# A helical minibinder on TATA-box-binding protein

A phenylalanine projected from a loop at the edge of the site, offering its ring to the binder's helices. It belonged to TATA-box-binding protein, which recognizes promoter DNA with a curved β-sheet.

Target sequence: MAAAKSKKVEKPEDSLKVQNIVATTSLEEEVSLSKLARTQPNTEYNPETFPGLVLRIKQPKSAVLVFSSGNLVCTGVKSIAQVREVIDQVIKQLKKIGVHVKIKPKINVQNIVASGSINLDLNLNTLSLELENTEYEPEQFPGLVYKLEDPTATFLLFSNGKLVCTGTKNKEQLEESMKQLNKNVRAALKRLKEKGGEASETPAKELTSEDVF

Starting sequence of the 94-residue minibinder: GALEMLEKFQEELRKSGLSFEEKMKDVTLAVTYIALNMGPSRKEKREIFRAAKEFGKEGLKKANEEAGEEPDEEEDNMKLAIFLANLIPFLLNN

Structure prediction before any mutation:
């Protein structure tokens, strides 16, 4: 008889791993993008195509969109501390071209993307019919899209129980969203199990190729 | 307009030697700007999302071909999901 090895059950929020952060800020200084592009490495600027300059930072590995207004969009990092590190490096590079930032810029976190798992195999067709605020179109995208409203977050659920969480702006919101997702999914599975004593002929959702994801 | 701006930006990225990850970061930056500053309509937001999704799928396919590796469907789905997740709050959450 082969003994099954027990795995310790972790809280669902403990599986969360931040995968990316999108943040914005303003330096409150005008920036000559043409001068930055001419004098600094790791820049890409084509104003005929797009009004911002892309500046790549090696450590932490990230990209920053710089506008002539001094507005920045930063992404590619996995912590708020790293956002600050990247902004500080941009400020240092701007000093080399005569731009002196006179403030400590306020960081506005716009989105935190995290991956995680509820450690359940899921029937996404059945789950999408039981949960509200879902969209599941496997021909378009293999994940179930679930919009949680309190806390506000959007989840992409996969049949192996892995997920991606987006639309959160801080760690508390992210963790609470994951807890609520786990609660909602488990409640839905319980309701489905109770219905499973009855024959079900409910059709899977069928959507046309024009449906939005 | 907003969609034309994104599509021209994506075309420059197609011609670049950038990695899949670098291209996805750049599209994320561009979409963030467009959503926050250009006021795209709900219809335009859906069109932008579709264009970005197709660009991401294309980029994954190209990256797999260049590496000479057989695609891992679960890993590719997760990579695409993470990319699209960066865009969803700006384009699909009203």
């Amino acid at each position: 008889m082969a003994a099954a090895k027990s795995k310790k059950v972790e809280k669902p929020e403990d599986s969360l791993k931040v995968q990316n952060i999108v943040a914005t800020t303003s330096l409150e200084e005008e920036v000559s993008l043409s001068k930055l592009a001419r004098t600094q490495p790791n820049t890409e600027y084509n104003p005929e195509t797009f009004p911002g300059l892309v500046l790549r930072i090696k450590q932490p590995k990230s990209a920053v969109l710089v506008f002539s207004s001094g507005n920045l969009v930063c992404t590619g990092v996995k912590s708020i501390a790293q956002v600050r590190e990247v902004i500080d490096q941009v400020i240092k590079q701007l000093k080399k071209i005569g731009v002196h930032v006179k403030i400590k810029p306020k960081i506005n976190v716009q989105n935190i993307v995290a991956s995680g798992s509820i450690n359940l195999d899921l029937n996404l067709n059945t789950l999408s019919l039981e949960l509200e605020n879902t969209e599941y179109e496997p021909e378009q995208f293999p994940g179930l899209v679930y919009k949680l409203e309190d806390p506000t977050a959007t989840f992409l659920l996969f049949s192996n129980g892995k997920l991606v969480c987006t639309g959160t702006k801080n760690k508390e919101q992210l963790e609470e969203s994951m807890k609520q997702l786990n609660k909602n999914v488990r409640a839905a599975l319980k309701r489905l199990k109770e219905k499973g004593g009855e024959a079900s002929e409910t059709p899977a959702k069928e959507l046309t190729s024009e449906d939005v994801f | 307009g907003a969609l034309e701006m994104l599509e021209k930006f994506q075309e420059e990225l197609r011609k670049s030697g950038l990695s899949f990850e670098e291209k996805m970061k750049d599209v994320t930056l561009a979409v963030t700007y467009i959503a926050l500053n250009m006021g795209p309509s709900r219809k335009e937001k859906r069109e932008i999302f579709r264009a970005a999704k197709e660009f991401g799928k294309e980029g994954l396919k190209k990256a797999n071909e260049e590496a000479g590796e057989e695609p891992d469907e679960e890993e590719d789905n997760m990579k695409l999901a993470i990319f699209l997740a960066n865009l969803i709050p700006f384009l699909l959450n009203n």

All structures and binding effects here were computed, not measured, and may be mistaken.

That ring, target Phe50, met binder helices 1 and 2. Helix 2 also lay against the sheet, while helix 4 ran toward another aromatic loop residue, target Phe141. Each round mutated the parent, meaning the best design so far.

## Helix 2 and its neighbours

In round 1, E12R+D26S was predicted to be a large setback. Binder Arg12 kept the glutamate's contact with target Thr49 and added a hydrogen bond to target Asn46. Binder Asp26 had formed a salt bridge with target Arg56; serine offered only a hydrogen bond, and binder Glu22 took over the bridge. Both mutations removed negative charge, and either could have been responsible.

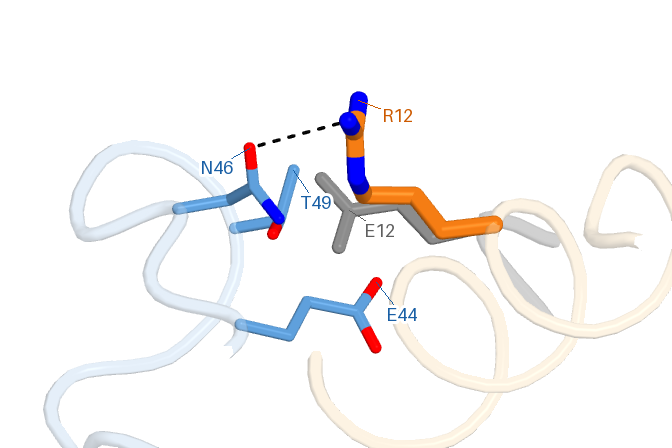
E12R beside target Glu44, Asn46 and Thr49, with the old side chain gray, the new one orange and target residues blue. The close-ups each come from a single predicted structure, whose polar contacts are dashed; some don't hold up in repeat predictions, and the text doesn't count them.

Predicted binding after L29Y+I82V, in round 2, was far weaker. Binder Leu29 had nestled among target Ala63, Val64, Leu65, Val73, Cys74 and Thr75, while binder Ile82 rested on target Gln19. The mutant could not be placed reliably. A bulky phenol may have overfilled the leucine's largely nonpolar seat, though the shorter valine could also have contributed.

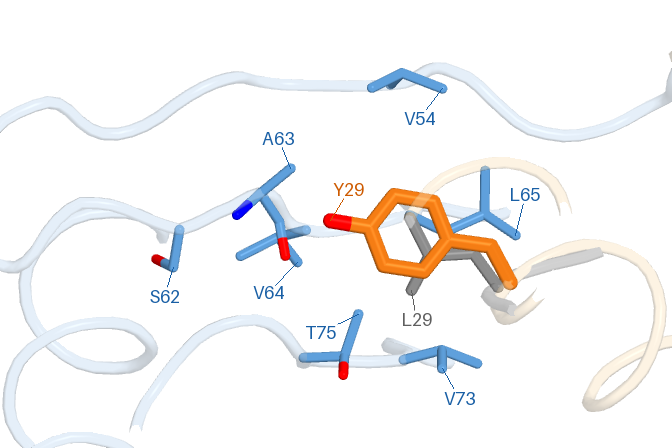
L29Y among target Ala63, Val64, Leu65, Val73 and Thr75.

The D26Y+L36T mutant of round 3 was expected to bind far less avidly than the parent. Tyrosine removed the charge that paired with target Arg56, and threonine replaced a leucine that only grazed target Thr24 and Gln110. No dependable binding arrangement emerged, so the missing salt bridge remained only a plausible cause.

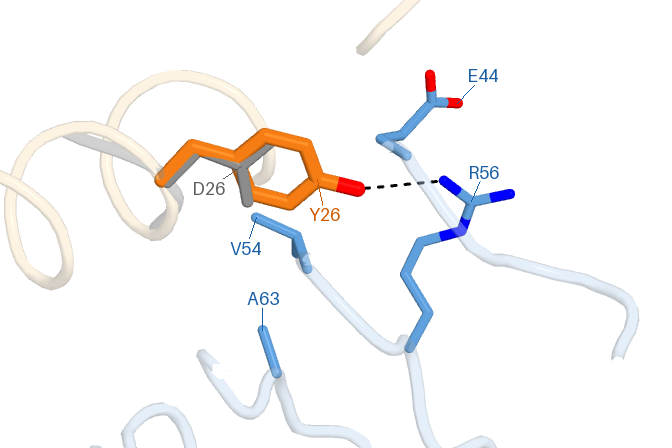
D26Y near target Glu44, Val54, Arg56 and Ala63.

## Helices 3 and 4 near target Phe141

Round 4's D26Y+A81Y was likely a severe setback. Besides removing the aspartate again, it put a large ring where binder Ala81 had fitted against target Phe141 and Phe158. The binder's position was again uncertain. Crowding was conceivable, but its effect could not be separated from that of D26Y.

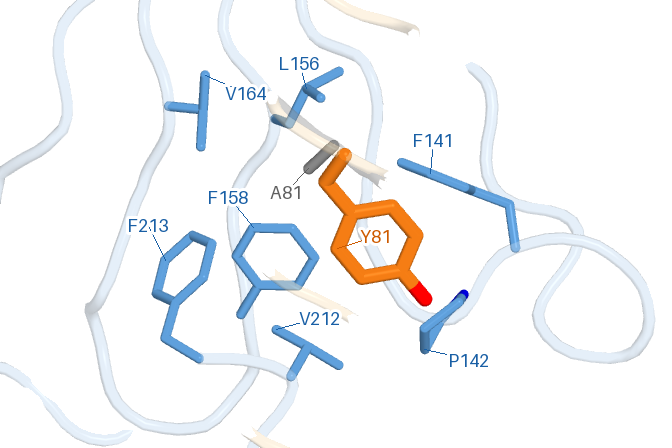
A81Y with target Phe141, Pro142, Leu156, Phe158 and Val164.

In round 5, binding after N77V+A85N was computed to be much weaker. Binder Val77 extended the asparagine's contact with target Pro142 to Phe141 and Phe158. Binder Asn85 kept the backbone hydrogen bonds to target Asn111 and Thr166 and additionally reached Val164. However, binder Leu84 left target Phe141, and binder Lys57 lost its hydrogen bond to the backbone of target Gln140. The larger, polar residue at position 85 may have propped the helix away from the sheet.

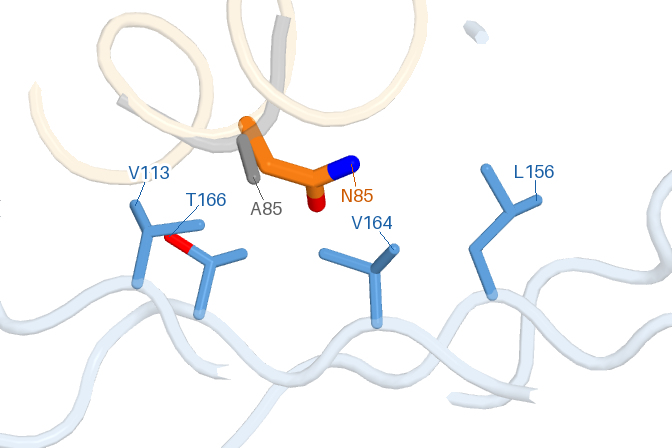
A85N against target Val113, Leu156, Val164 and Thr166.

The F49L mutant of round 6 was expected to bind about as the parent did. Neither side chain at this helix 3 position touched the target consistently, which probably explained the tolerance. The mutation was not retained.

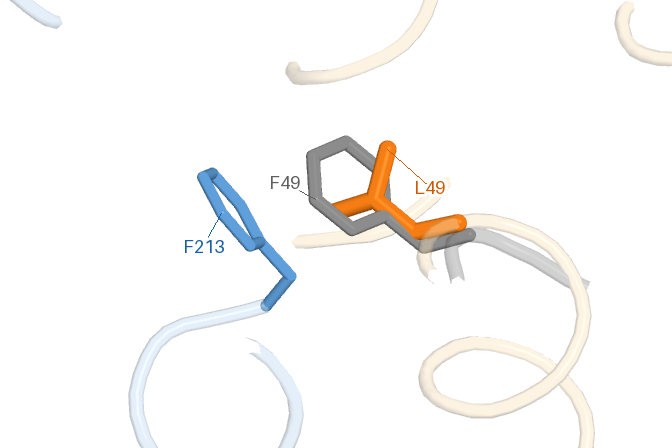
F49L shown with target Phe213.

K53E+A81L, in round 7, was predicted to be a major setback. Binder Lys53 had merely brushed target Gln140, and glutamate found no lasting partner. Binder Leu81 reached beyond the alanine's contacts to target Leu156 and Val164, but the binder shifted, separating its Lys57, Asn77 and Met78 from target Gln140, Pro142 and Phe158, respectively. As with tyrosine, space at position 81 seemed limited, although neither substitution was tested alone.

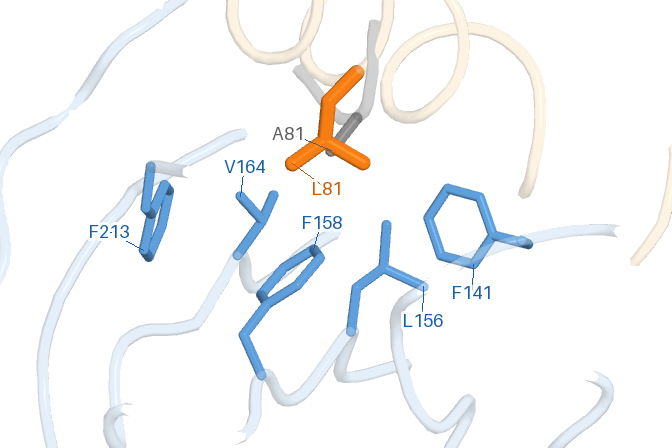
A81L among target Phe141, Leu156, Phe158 and Val164.

## The rim of the interface

Modelled binding after E12R+K57R, in round 8, was weaker. Binder Arg12 exchanged contact with target Thr49 for a salt bridge to Glu44 and a hydrogen bond to Asn46. Binder Arg57 preserved the hydrogen bond to target Gln140, while binder Lys25 lost touch with target Ala63. These mostly favourable-looking contacts did not explain the decline.

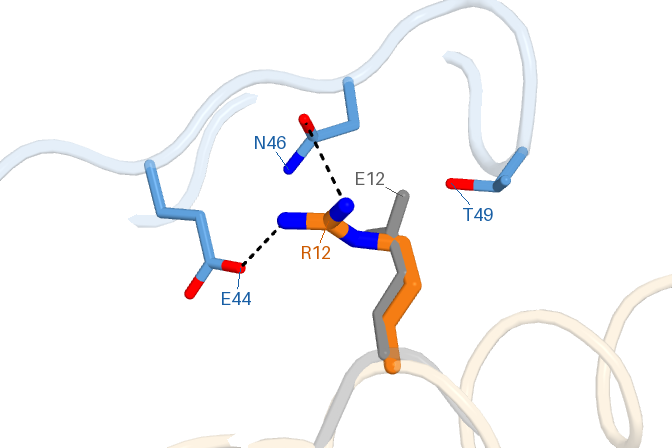
E12R with target Glu44, Asn46 and Thr49.

Round 9's F90L mutant was predicted to bind much like the parent. Binder Phe90 had leaned on target Val22 and Gln110, whereas leucine made no persistent contact. The ring's interactions therefore appeared to contribute little. The parent kept its phenylalanine.

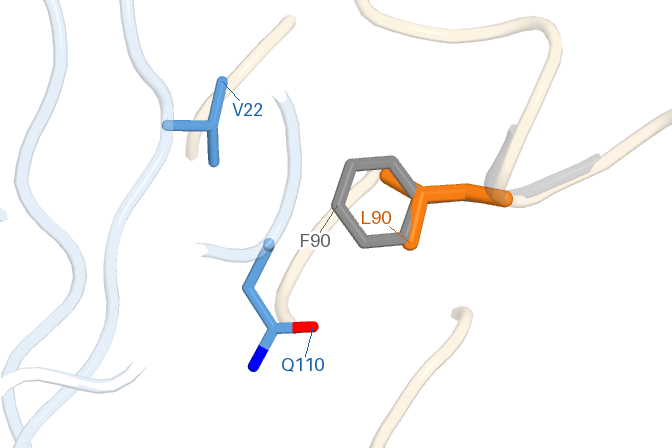
F90L beside target Val22 and Gln110.

In round 10, E12K alone was likely a large setback. The lysine lay against target Asn46 instead of Thr49, and binder Glu22 and Lys25 lost their respective contacts with target Arg56 and Ala63. Together with both arginine-containing mutants, this suggested that binder position 12 was better served by glutamate than by a long cationic side chain.

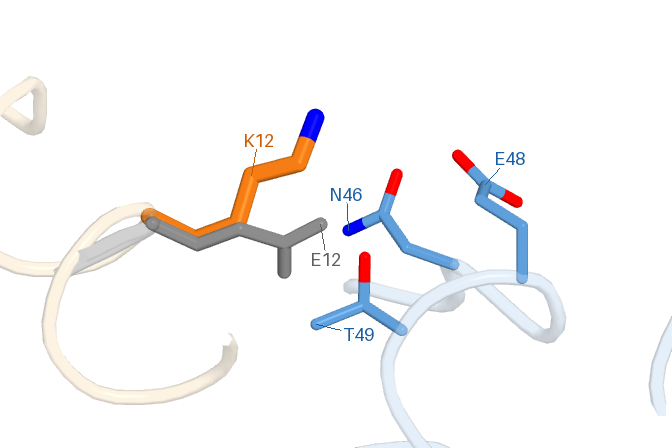
E12K near target Asn46, Glu48 and Thr49.

Binding after D26S+K53Y, in round 11, was predicted to be far weaker. Binder Ser26 only skimmed target Val54 and Arg56, and binder Tyr53 gave up the lysine's faint contact with target Gln140. Binder Lys57 also lost its hydrogen bond, and binder Leu80 and Ala81 parted from target Phe141. Every replacement of Asp26 had fared badly, consistent with a valuable salt bridge, but each had come with another mutation.

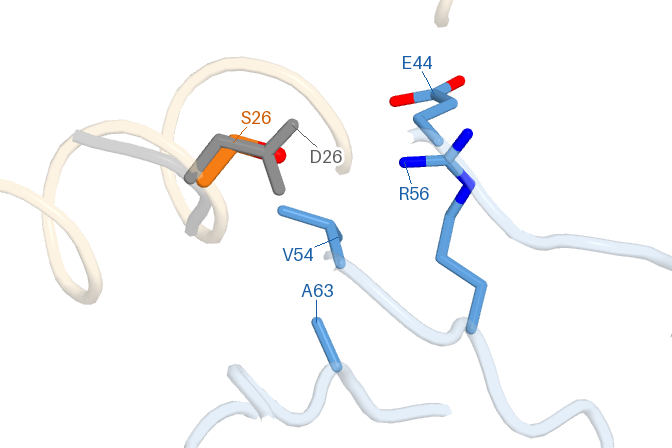
D26S facing target Glu44, Val54, Arg56 and Ala63.

The P89H mutant of round 12 was expected to bind much less avidly than the parent. Histidine kept the proline's contacts with target Asn111 and Gly167 and hydrogen-bonded to the backbone of Gln110. Meanwhile, binder Ala85 lost its backbone bond to target Asn111, binder Asn86 switched from target Asn20 to Asn111, and binder Ile88 left target Thr166. The compact, rigid proline may have kept this stretch aligned.

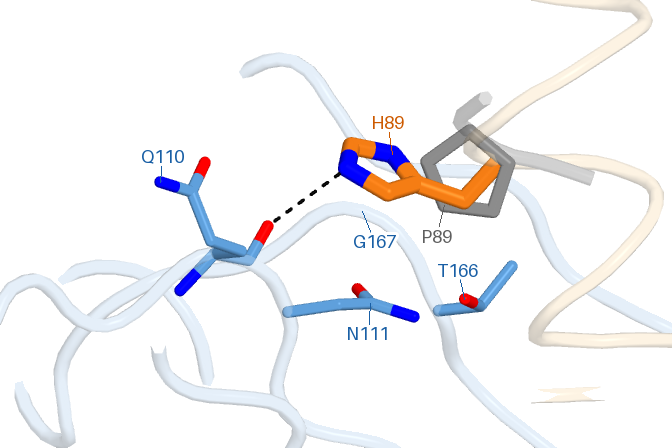
P89H with target Gln110, Asn111, Thr166 and Gly167.

## The face of the sheet

In round 13, K25M was likely an improvement. Binder Lys25 had lain across target Ala63, Thr75 and Gly76; methionine held those contacts and added target Lys61 and Ser62. A flexible, uncharged chain plausibly covered this patch without the cost of partly burying a positive charge near target Lys61 and Arg56. This mutant became the parent.

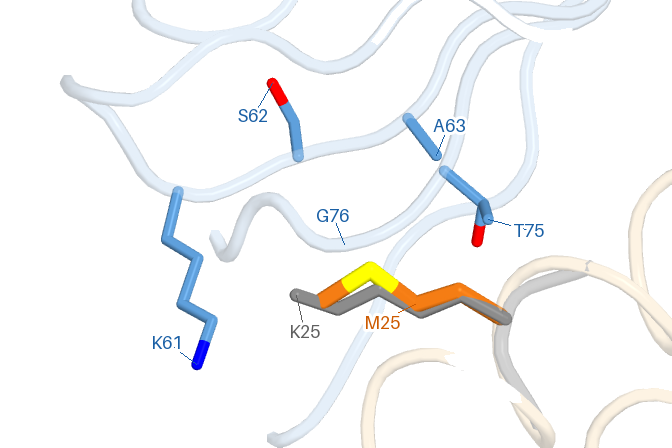
K25M against target Lys61, Ser62, Ala63, Thr75 and Gly76.

Computed binding after N86Y, in round 14, was weaker than that of the new parent. Binder Asn86 had hydrogen-bonded to target Asn20. Tyrosine lost that bond, although it touched target Asn20 and Val113 and made a backbone hydrogen bond to Asn111. The added surface apparently did not compensate for a well-placed short polar group.

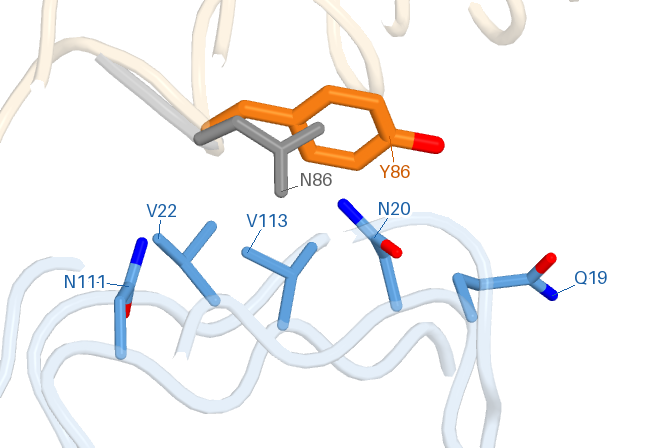
N86Y among target Gln19, Asn20, Val22, Asn111 and Val113.

The T32Q mutant of round 15 was expected to bind less avidly than the parent. Binder Thr32 had touched target Val22 and Val73, but glutamine kept only Val73, and binder Leu29 lost contact with target Cys74. A short, branched side chain probably matched these valines better than a long one tipped with an amide.

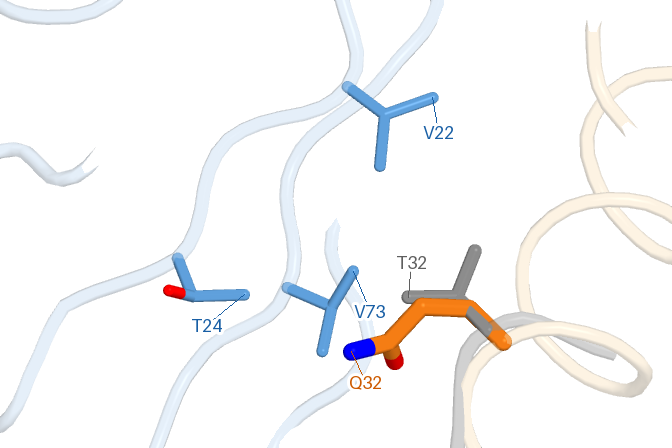
T32Q beside target Val22, Thr24 and Val73.

A85G+N86S, in round 16, was predicted to be an improvement. Binder Gly85 surrendered the alanine's packing against target Val113 and Thr166 but kept the backbone hydrogen bonds to Asn111 and Thr166. Binder Ser86 retained the bond to target Asn20 and added a backbone bond to Asn111. Binder Asn77 and Ala81 also reached target Phe158 and Val164, respectively. Smaller residues may have let helix 4 settle closer, though neither could be credited alone. Both were kept.

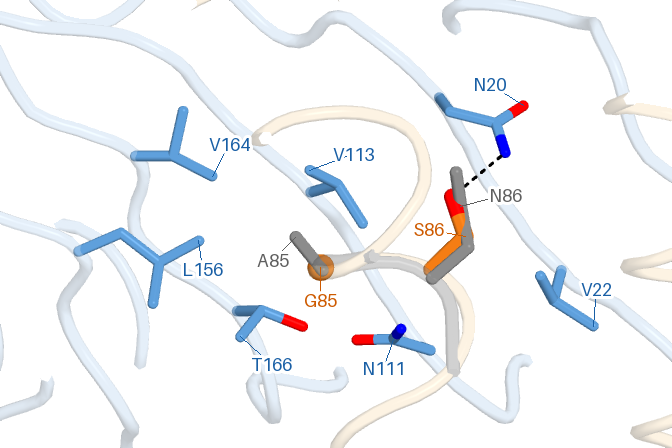
A85G+N86S with target Asn20, Asn111, Val113, Val164 and Thr166.

## The interface as a whole

The best design carried K25M+A85G+N86S. It was predicted to bind far better than the starting design, with a confidently modelled interface.

Final sequence: GALEMLEKFQEELRKSGLSFEEKMMDVTLAVTYIALNMGPSRKEKREIFRAAKEFGKEGLKKANEEAGEEPDEEEDNMKLAIFLGSLIPFLLNN

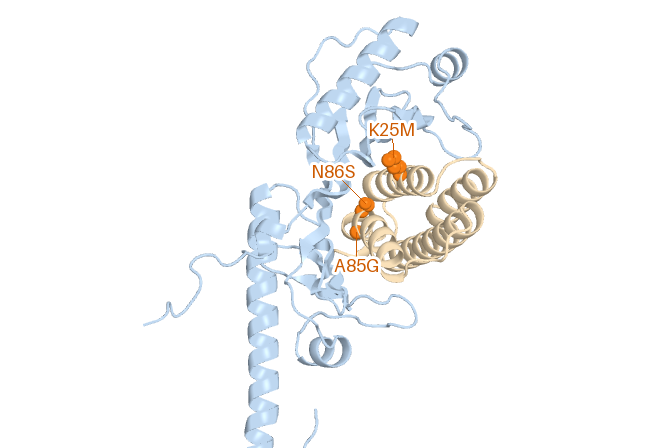
The final complex, with the target pale blue, the binder pale orange and side chains that differ from the start as orange spheres.

Along binder helix 2, the predictions favoured nonpolar or compact side chains against the sheet: methionine at 25, leucine at 29 and threonine at 32. Binder Met5, Phe9 and Tyr33 gathered around target Phe50, although they were never varied. At the rim, the favoured design kept acidic residues, with binder Glu12 beside target Asn46 and Thr49, and binder Asp26 paired with target Arg56.

Along helix 4, the predictions favoured small residues at 81 and 85, a short hydrogen-bonding side chain at 86 facing target Asn20, and proline at 89, with the backbone bonds to target Asn111 and Thr166 intact. Binder positions 49 and 90 tolerated leucine. The evidence for positions 26, 29, 81 and 85 came only from paired mutations.

The changes to avoid, by these predictions, were positive charge at binder position 12, loss of the carboxylate at 26, and larger side chains where the helices approached the sheet closely. A new contact at the mutated residue was a poor guide by itself, since it often came with losses elsewhere in the interface.